# Nanobody recognition of limonene-1,2-epoxide hydrolase

The target is limonene-1,2-epoxide hydrolase from Sphingomonadaceae: MDNKAVVTAFIDAWNELDWTTIESLLAEDIAYQNMPWEPYHGREAVMESLKSLGVEESDWITHNQIGEGDLVINERTDRVRMNGVWKSVKLMGIFRLRDGLICEWREYFDPGELAHDIPPPEHAR

The starting nanobody, numbered sequentially along its chain, is: QVQLQESGGGLVQAGGSLRLSCAASGNGFSIHPAGWYRQAPGKEREFVAAIDHGGVALYADSVKGRFTISRDNAKNTVYLQMNSLKPEDTAVYYCASGFAAYWGQGTQVTVSS

In silico complex, binder last:
């Protein structure tokens, strides 16, 4: 499976909240970072961070994705329901892969977009 | 579940200072960034500042150099030190956690000219 397909599978797993698949695609030594803040290091700590968000529904939309060598970069709109409300952020994600596993995951977004809730997406449960 | 309670708002003259506090319950601020947003009358709520679990701060351009966000992990509390206040800073200030999934009830800051 090429590196772009691994990242696509990762995003698809997020949209199903398939934590087993999400974890299986992470390298043991992954660094996960929301820029400019400090990364979380290691698969266990990253999974703890992600699960603790309390995501109830996920609707991550990939607009563009490119890959070169061990890097995959995508432009997304991530819509998520947490604490009963929908949030939306536009972001750029950078993924570095090693042996078919994500070993580095960085996300760049504007926290000002979090100031407002959005209505539920049309296909939301 | 997280419950957030702001305090420290009030009336102050332009050029003055206030320190806001936000105490959290439950899982608190230990894992995710926590921050401050504000809403002025007739305007949409806007980002002010955020701080991550490691203490790295991010600020809106309008407050850089005047406001300082900090955290005290032992007290599960986040602070906003507001210096050189301007009438334009008048707003209800909200503490937020969990990528703004959790909000406090807000504290009023009024800066008179």
């Amino acid at each position: 499976m090429d590196n772009k397909a691994v990242v696509t599978a990762f995003i698809d797993a997020w949209n199903e909240l398939d934590w087993t698949t999400i974890e299986s695609l992470l390298a043991e030594d992954i660094a996960y970072q929301n820029m400019p803040w400090e990364p979380y290091h290691g698969r266990e700590a990253v999974m703890e961070s992600l699960k603790s968000l309390g995501v109830e529904e996920s609707d991550w939309i990939t607009h563009n994705q490119i890959g070169e060598g061990d890097l995959v970069i995508n432009e997304r709109t991530d819509r998520v329901r947490m604490n009963g409300v929908w949030k939306s952020v536009k972001l750029m994600g950078i993924f570095r892969l090693r042996d078919g596993l994500i070993c580095e995951w960085r996300e760049y977004f504007d926290p000002g977009e979090l100031a407002h809730d959005i209505p539920p997406p049309e296909h939301a449960r | 579940q997280v419950q957030l309670q702001e305090s420290g708002g009030g009336l102050v003259q332009a050029g003055g200072s206030l320190r806001l506090s936000c105490a959290a319950s439950g899982n608190g601020f230990s894992i995710h960034p926590a921050g401050w947003y504000r809403q002025a009358p007739g305007k949409e709520r806007e980002f002010v500042a955020a701080i991550d679990h490691g203490g790295v701060a991010l600020y809106a351009d309008s407050v850089k150099g005047r406001f300082t966000i900090s955290r005290d992990n032992a007290k599960n509390t986040v602070y906003l030190q507001m210096n050189s206040l301007k009438p334009e800073d008048t707003a209800v200030y909200y503490c937020a956690s969990g990528f703004a999934a959790y909000w406090g009830q807000g504290t009023q800051v009024t800066v008179s000219s």

All structures and outcomes below come from a computational model and remain predictions, untested by experiment.

1. The mutant D52N/A100K/Y102F is predicted to be very harmful. In the starting design, D52 lies against target W37 and hydrogen-bonds to the backbone of target E38, while A100 and Y102 meet target K87, L114 and N83. The mutant has no reliable pose, so its contacts cannot be compared. A lysine near target K87 could be repelled, but no edit can be singled out. The starting design remains the current lead.

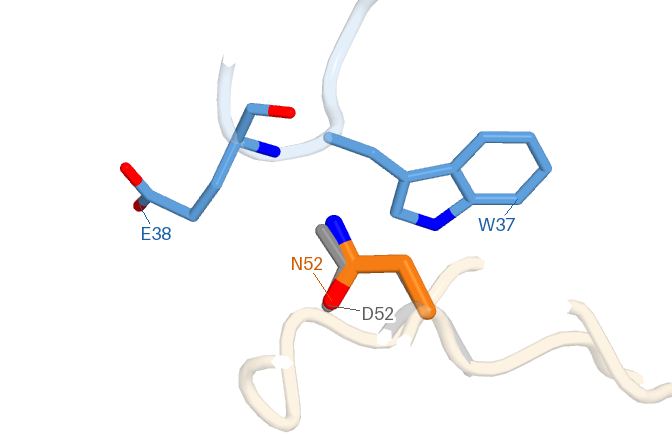
D52N laid onto the earlier pose beside target W37 and E38, with the old side chain gray, the new one orange and target residues blue. In every panel, a dashed line is a polar contact in that particular model; some don't hold up in repeat predictions, and the text doesn't count them.

2. With F99W, predicted binding is essentially unchanged. This CDR3 phenylalanine sits among target N34, L53, F109 and L114, and the larger indole keeps all four while reaching target W37. Elsewhere, binder H32 and H53 lose hydrogen bonds to the target's S49 backbone and Y40, respectively, which may cancel the gain. The edit is not kept.

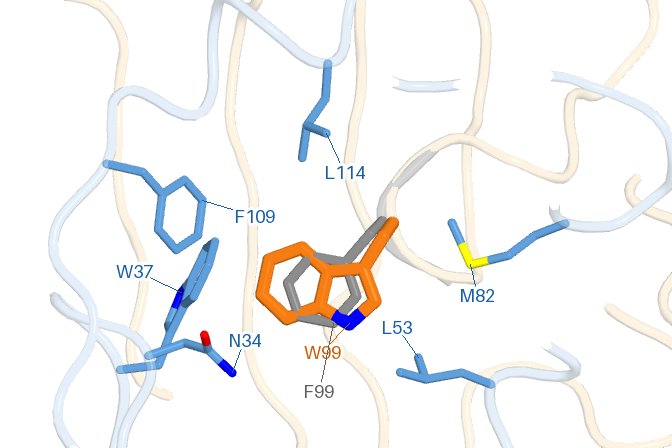
F99W among target N34, W37, L53, F109 and L114.

3. I31N/G98N/F99W is predicted to stabilize the complex and becomes the current lead. G98 only grazes target M82, whereas the asparagine amide hydrogen-bonds to the backbone of target L53. W99 trades contact with that leucine for target W37. In CDR1, N31 keeps its backbone bond to target Y40 but leaves target S49, and binder H53 loses its bond to Y40. Since F99W alone is neutral, the gain probably needs one or both asparagines, with the new bond from N98 a plausible source.

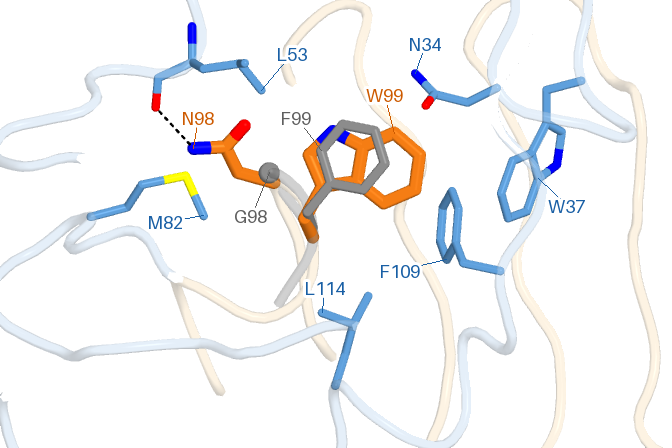
F99W and G98N with target N34, W37, L53, M82, F109 and L114.

4. Computed binding goes down sharply with H32A/W99I. The CDR1 histidine hydrogen-bonds to target S52 and the backbone of target S49, and rests on target L53; alanine can make neither bond. I99 touches target L53, M82 and L114 but gives up N34, W37 and F109. The mutant thus removes both a polar anchor and a broad aromatic surface, and either loss could matter.

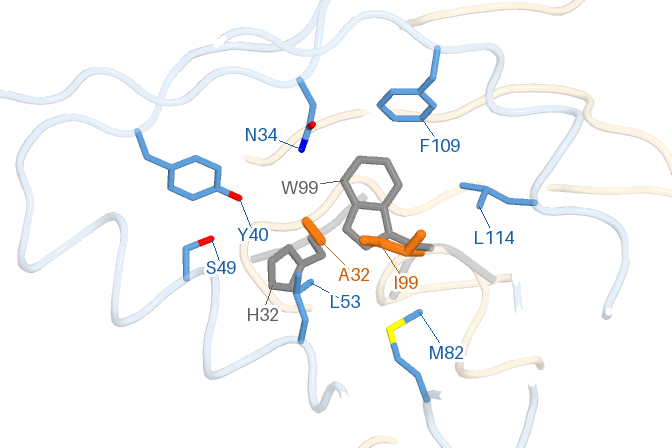
W99I and H32A with target N34, S49, L53, F109 and L114.

5. The single edit H53R is predicted to be helpful. In the current lead, this CDR2 histidine has no lasting contact with the target. Arginine lies against target Y40 and hydrogen-bonds to the backbone of target P39, probably because its long side chain carries hydrogen-bond donors farther out. The gain comes even though binder V56 leaves target E38 and binder D52 sits close to that like charge. R53 is carried forward.

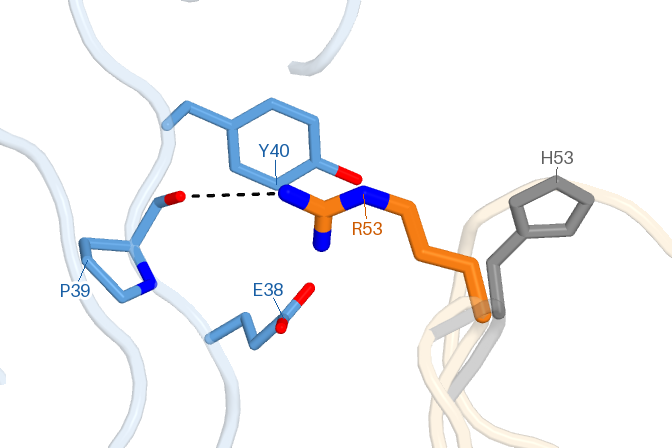
H53R beside target E38, P39 and Y40.

6. The modelled interface deteriorates with A50L/V56F. Both CDR2 residues already touch target W37. L50 additionally reaches target P111, and F56 reaches target E38 while keeping the backbone bond to W37. The contacts do not explain the decline, although the larger side chains may crowd the tryptophan.

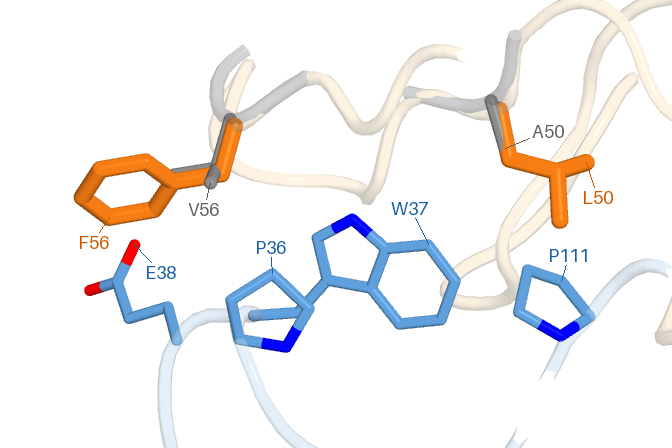
V56F and A50L around target P36, W37, E38 and P111.

7. P33F/G54N is predicted to be harmless but brings no gain, and it is not kept. In CDR1, F33 extends the proline's contact with target W37 to target F109 and L114. In CDR2, N54 hydrogen-bonds to target E38, which glycine scarcely reaches. Binder W99, however, loses target W37, suggesting that the two binder rings compete for the same hydrophobic patch.

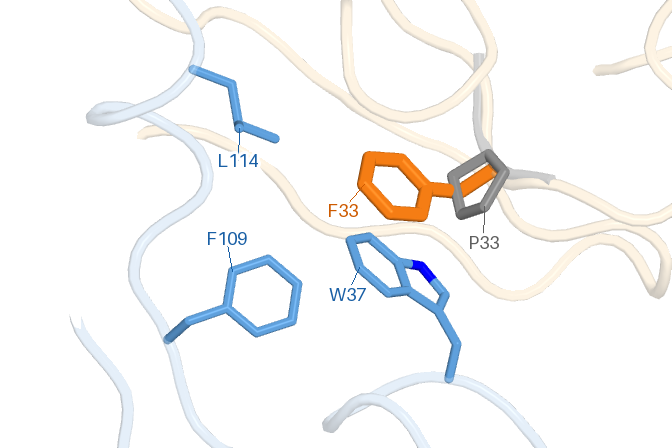
P33F against target W37, F109 and L114.

8. For H32N/V56I/L58Q, predicted binding is greatly reduced. N32, though polar, reproduces neither of the histidine's hydrogen bonds. I56 touches target W37 and E38 but lacks the backbone bond made by V56. In CDR2, L58 spans target P36, W37 and P111, a nonpolar surface suited to leucine, and glutamine loses P111. Binder W99 also leaves target W37, so the damage may have several sources.

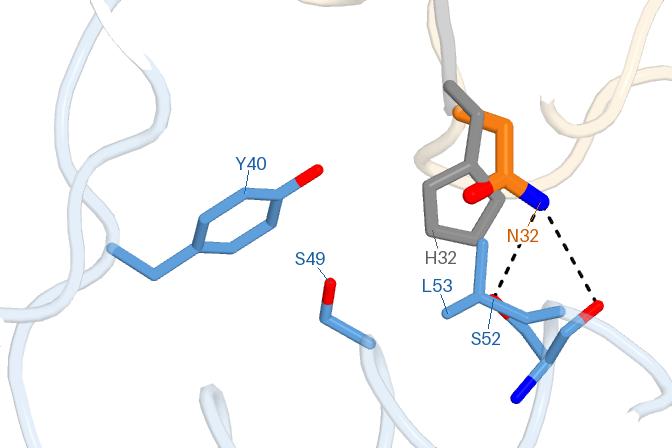
H32N near target Y40, S49, S52 and L53.

9. The modelled interface improves with A34P/G54S, which becomes the current lead. S54 settles against target E38, where glycine offers almost nothing, and binder N31 gains contact with target Y40. Position 34, in CDR1, makes no steady contact as either alanine or proline. Proline may act indirectly by stiffening the loop, but its effect cannot be separated from that of the serine.

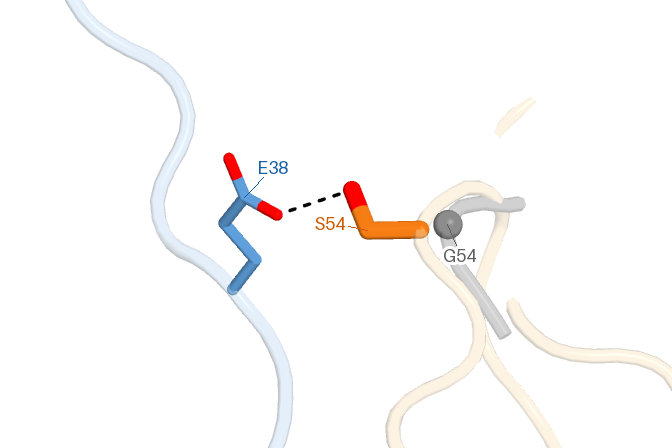
G54S beside target E38.

10. A50S/A100R is predicted to destabilize the complex severely. S50 replaces nonpolar contact with target W37 by a hydrogen bond. R100 keeps the alanine's backbone bond to target K87 and its contact with target L114, but brings a positive charge near that lysine, as K100 would in mutant 1. Binder R53 gains a salt bridge to target E38, while framework Y37 and R45 lose their holds on target L114 and A115. The new polar contacts apparently fail to compensate.

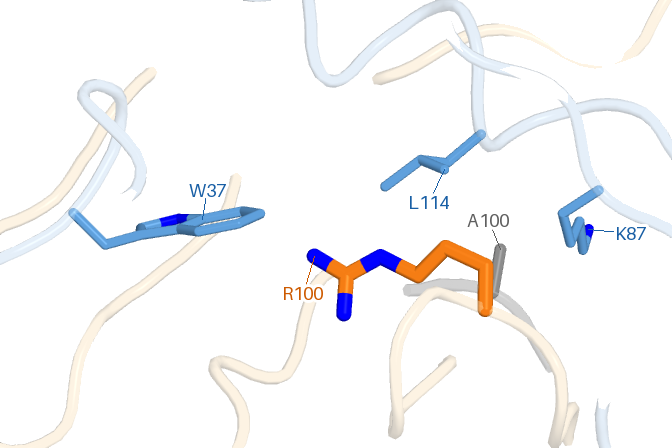
A100R with target W37, K87 and L114.

11. Computed binding goes down with N31I/N98G/W99F, which reverses the edits of mutant 3. I31 regains target S49, but G98 cannot bond to the backbone of target L53, and F99 exchanges target N34, W37 and L114 for L53 and M82. The result supports the value of the three earlier edits as a set, again without isolating one.

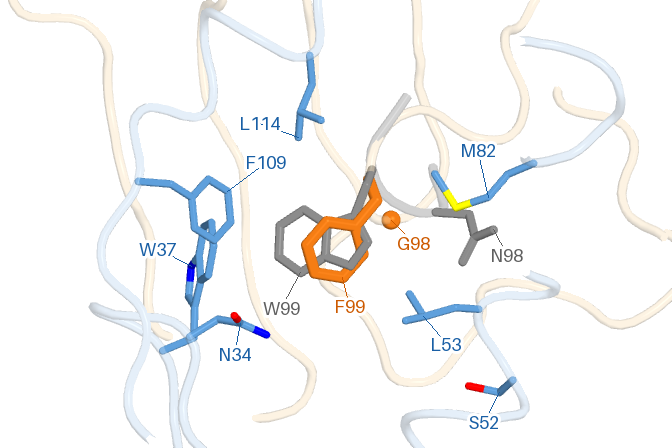
W99F and N98G with target N34, W37, L53, M82, F109 and L114.

12. D52L/R53W/S54R is predicted to be strongly harmful. L52 loses target W37 and the bond to the E38 backbone, touching only target P36. W53 leaves target Y40 to spread over Q33 and W37 through P39, and R54 finds no stable partner. Binder N31 and H32 lose their hydrogen bonds too, which suggests that the bulkier CDR2 displaces the nanobody and pulls CDR1 off its site.

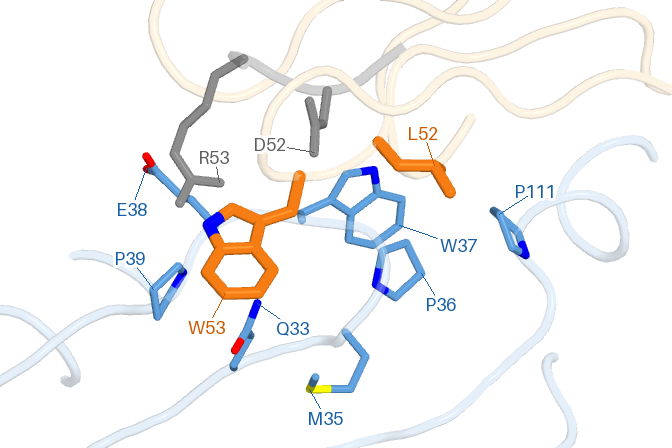
R53W and D52L with target Q33 and P36 through P39, the old binder laid onto the new pose.

13. Predicted binding is much reduced by P33L/R53K/L58K. L33 still touches target W37, and K58 retains the leucine's neighbors, though it puts a charge on a nonpolar patch. K53 keeps none of the arginine's contacts with target P39 and Y40, so positive charge alone seems insufficient there. Binder H32 also loses its bond to the backbone of target S49, and W99 leaves target W37.

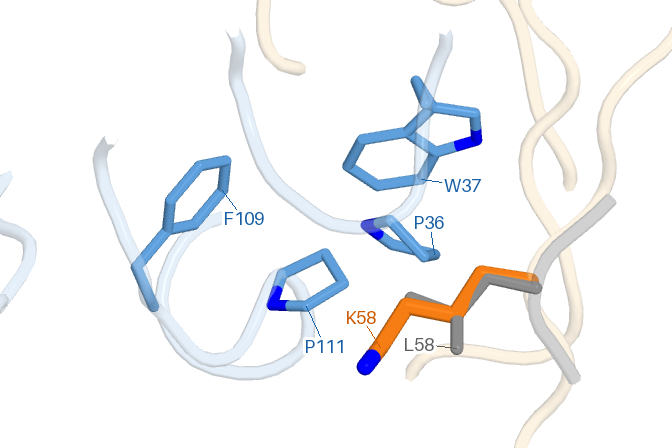
L58K against target P36, W37 and P111.

14. D52R alone is predicted to destabilize the complex greatly. Arginine hydrogen-bonds to the backbone of target M35 and W37 and lies against target E38, an apparently attractive charge partner. Yet binder R53 loses its bond to target P39, H32 its bond to target S49, and N31 its packing on target Y40. The likely lesson is that a long side chain at position 52 makes local contacts at the expense of the surrounding network.

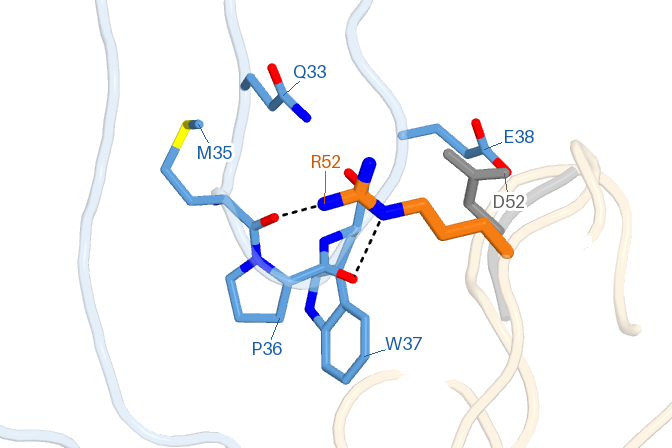
D52R with target M35, P36, W37 and E38.

15. H32R/D52S/Y102F leaves predicted binding about unchanged and is not adopted. R32 preserves the bond to the backbone of target S49 and the contact with target L53, adding bonds to target Y40 and the S49 side chain. The binder's new serine stays against target W37 and bonds to target E38, so a negative charge is not essential in this combination. F102 meets target N83 as tyrosine does. Binder R53 loses target P39 and Y40, perhaps offsetting the gains.

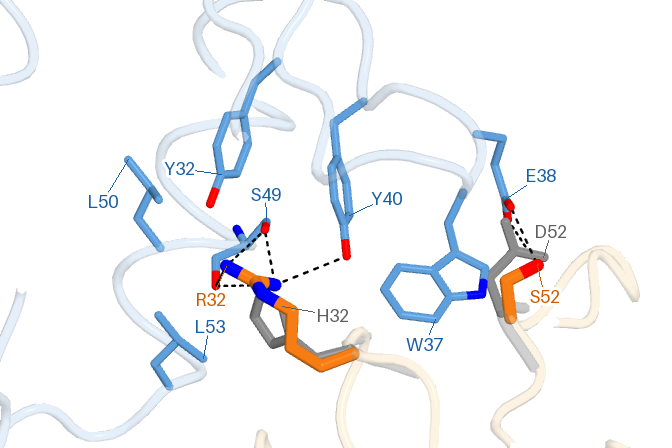
H32R and D52S with target W37, E38, Y40, S49 and L53.

16. The modelled interface deteriorates markedly with P33L/A50E/A57V. L33 and E50 both remain against target W37, and position 57 in CDR2 makes little or no contact before or after. A carboxylate may be costly to bury beside the indole. Framework Y37 also loses target P111 and L114, and binder H32 loses its bond to target S49.

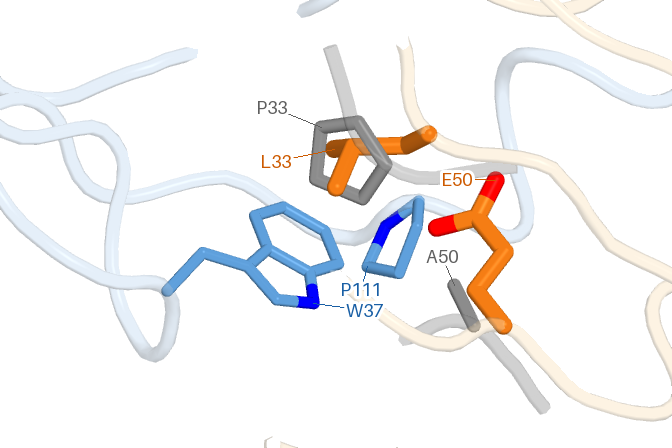
A50E and P33L with target W37 and P111.

17. With H32K/A57H/L58E, computed binding goes down steeply. K32 still touches target L53 and bonds to the side chain of target S49, but loses the bonds to its backbone and to target S52. H57 hardly reaches the target. E58 keeps only target W37, abandoning both prolines, as might be expected of a charged group on a nonpolar surface. Binder V56 also loses its backbone bond to W37.

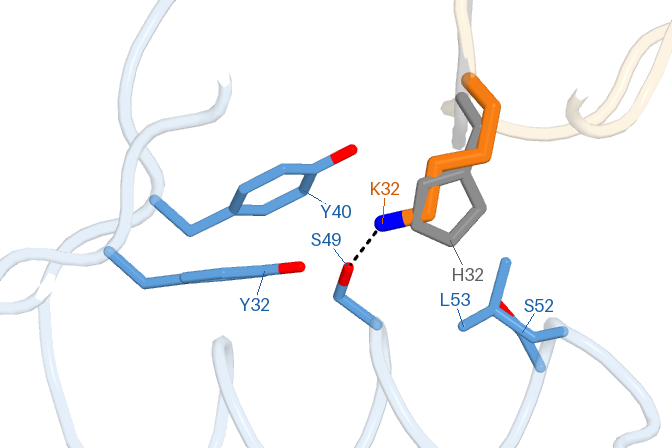
H32K near target Y40, S49, S52 and L53.

18. H32N/R53Y is predicted to be harmful. Asparagine again makes neither of the histidine's hydrogen bonds, and Y53 replaces none of the arginine's contacts with target P39 and Y40. Binder S54 also leaves target E38. With two anchors removed together, their separate costs are unknown.

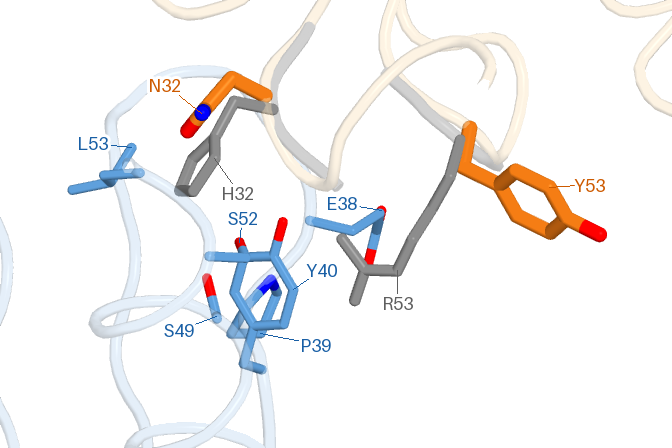
H32N and R53Y with target E38, P39, Y40, S49, S52 and L53.

The best design overall is mutant 9, which carries I31N/A34P/H53R/G54S/G98N/F99W. Its interface is modelled with confidence, and its predicted binding is greatly improved over the start. Its sequence is: QVQLQESGGGLVQAGGSLRLSCAASGNGFSNHPPGWYRQAPGKEREFVAAIDRSGVALYADSVKGRFTISRDNAKNTVYLQMNSLKPEDTAVYYCASNWAAYWGQGTQVTVSS

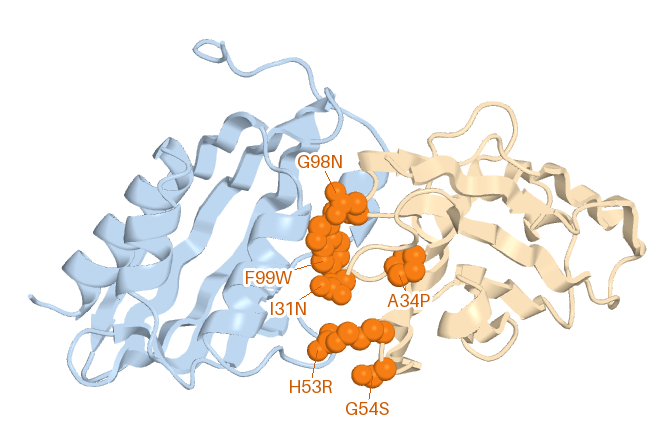
The final complex, with the target pale blue, the binder pale orange and side chains that differ from the start as orange spheres.

The predictions favor a binder that surrounds target W37 with closely fitting side chains: P33, a small A50, V56, a nonpolar L58 and an aromatic residue at 99. W99 does best in company with N31 and N98, the latter bonding to the backbone of target L53. Framework Y37, R45 and F47 hold the target helix from P111 to A115, while binder residues 100 to 102 meet target M82, N83 and K87.

At the polar edge, the predictions favor histidine at binder position 32, or possibly arginine, both of which reach the backbone of target S49. Position 52 appears to need a short polar side chain, aspartate or possibly serine. Arginine at 53, reaching target P39 and Y40, is the only improvement shown by a single edit, and S54 helps as a pair with P34.

The clearest thing to avoid is arginine at binder position 52. On the weaker evidence of combined edits, the predictions also disfavor larger or polar residues at 50, polar or charged residues at 58, and positive charge at 100. Added contacts appear to be worth little when they displace those already holding the neighboring loops.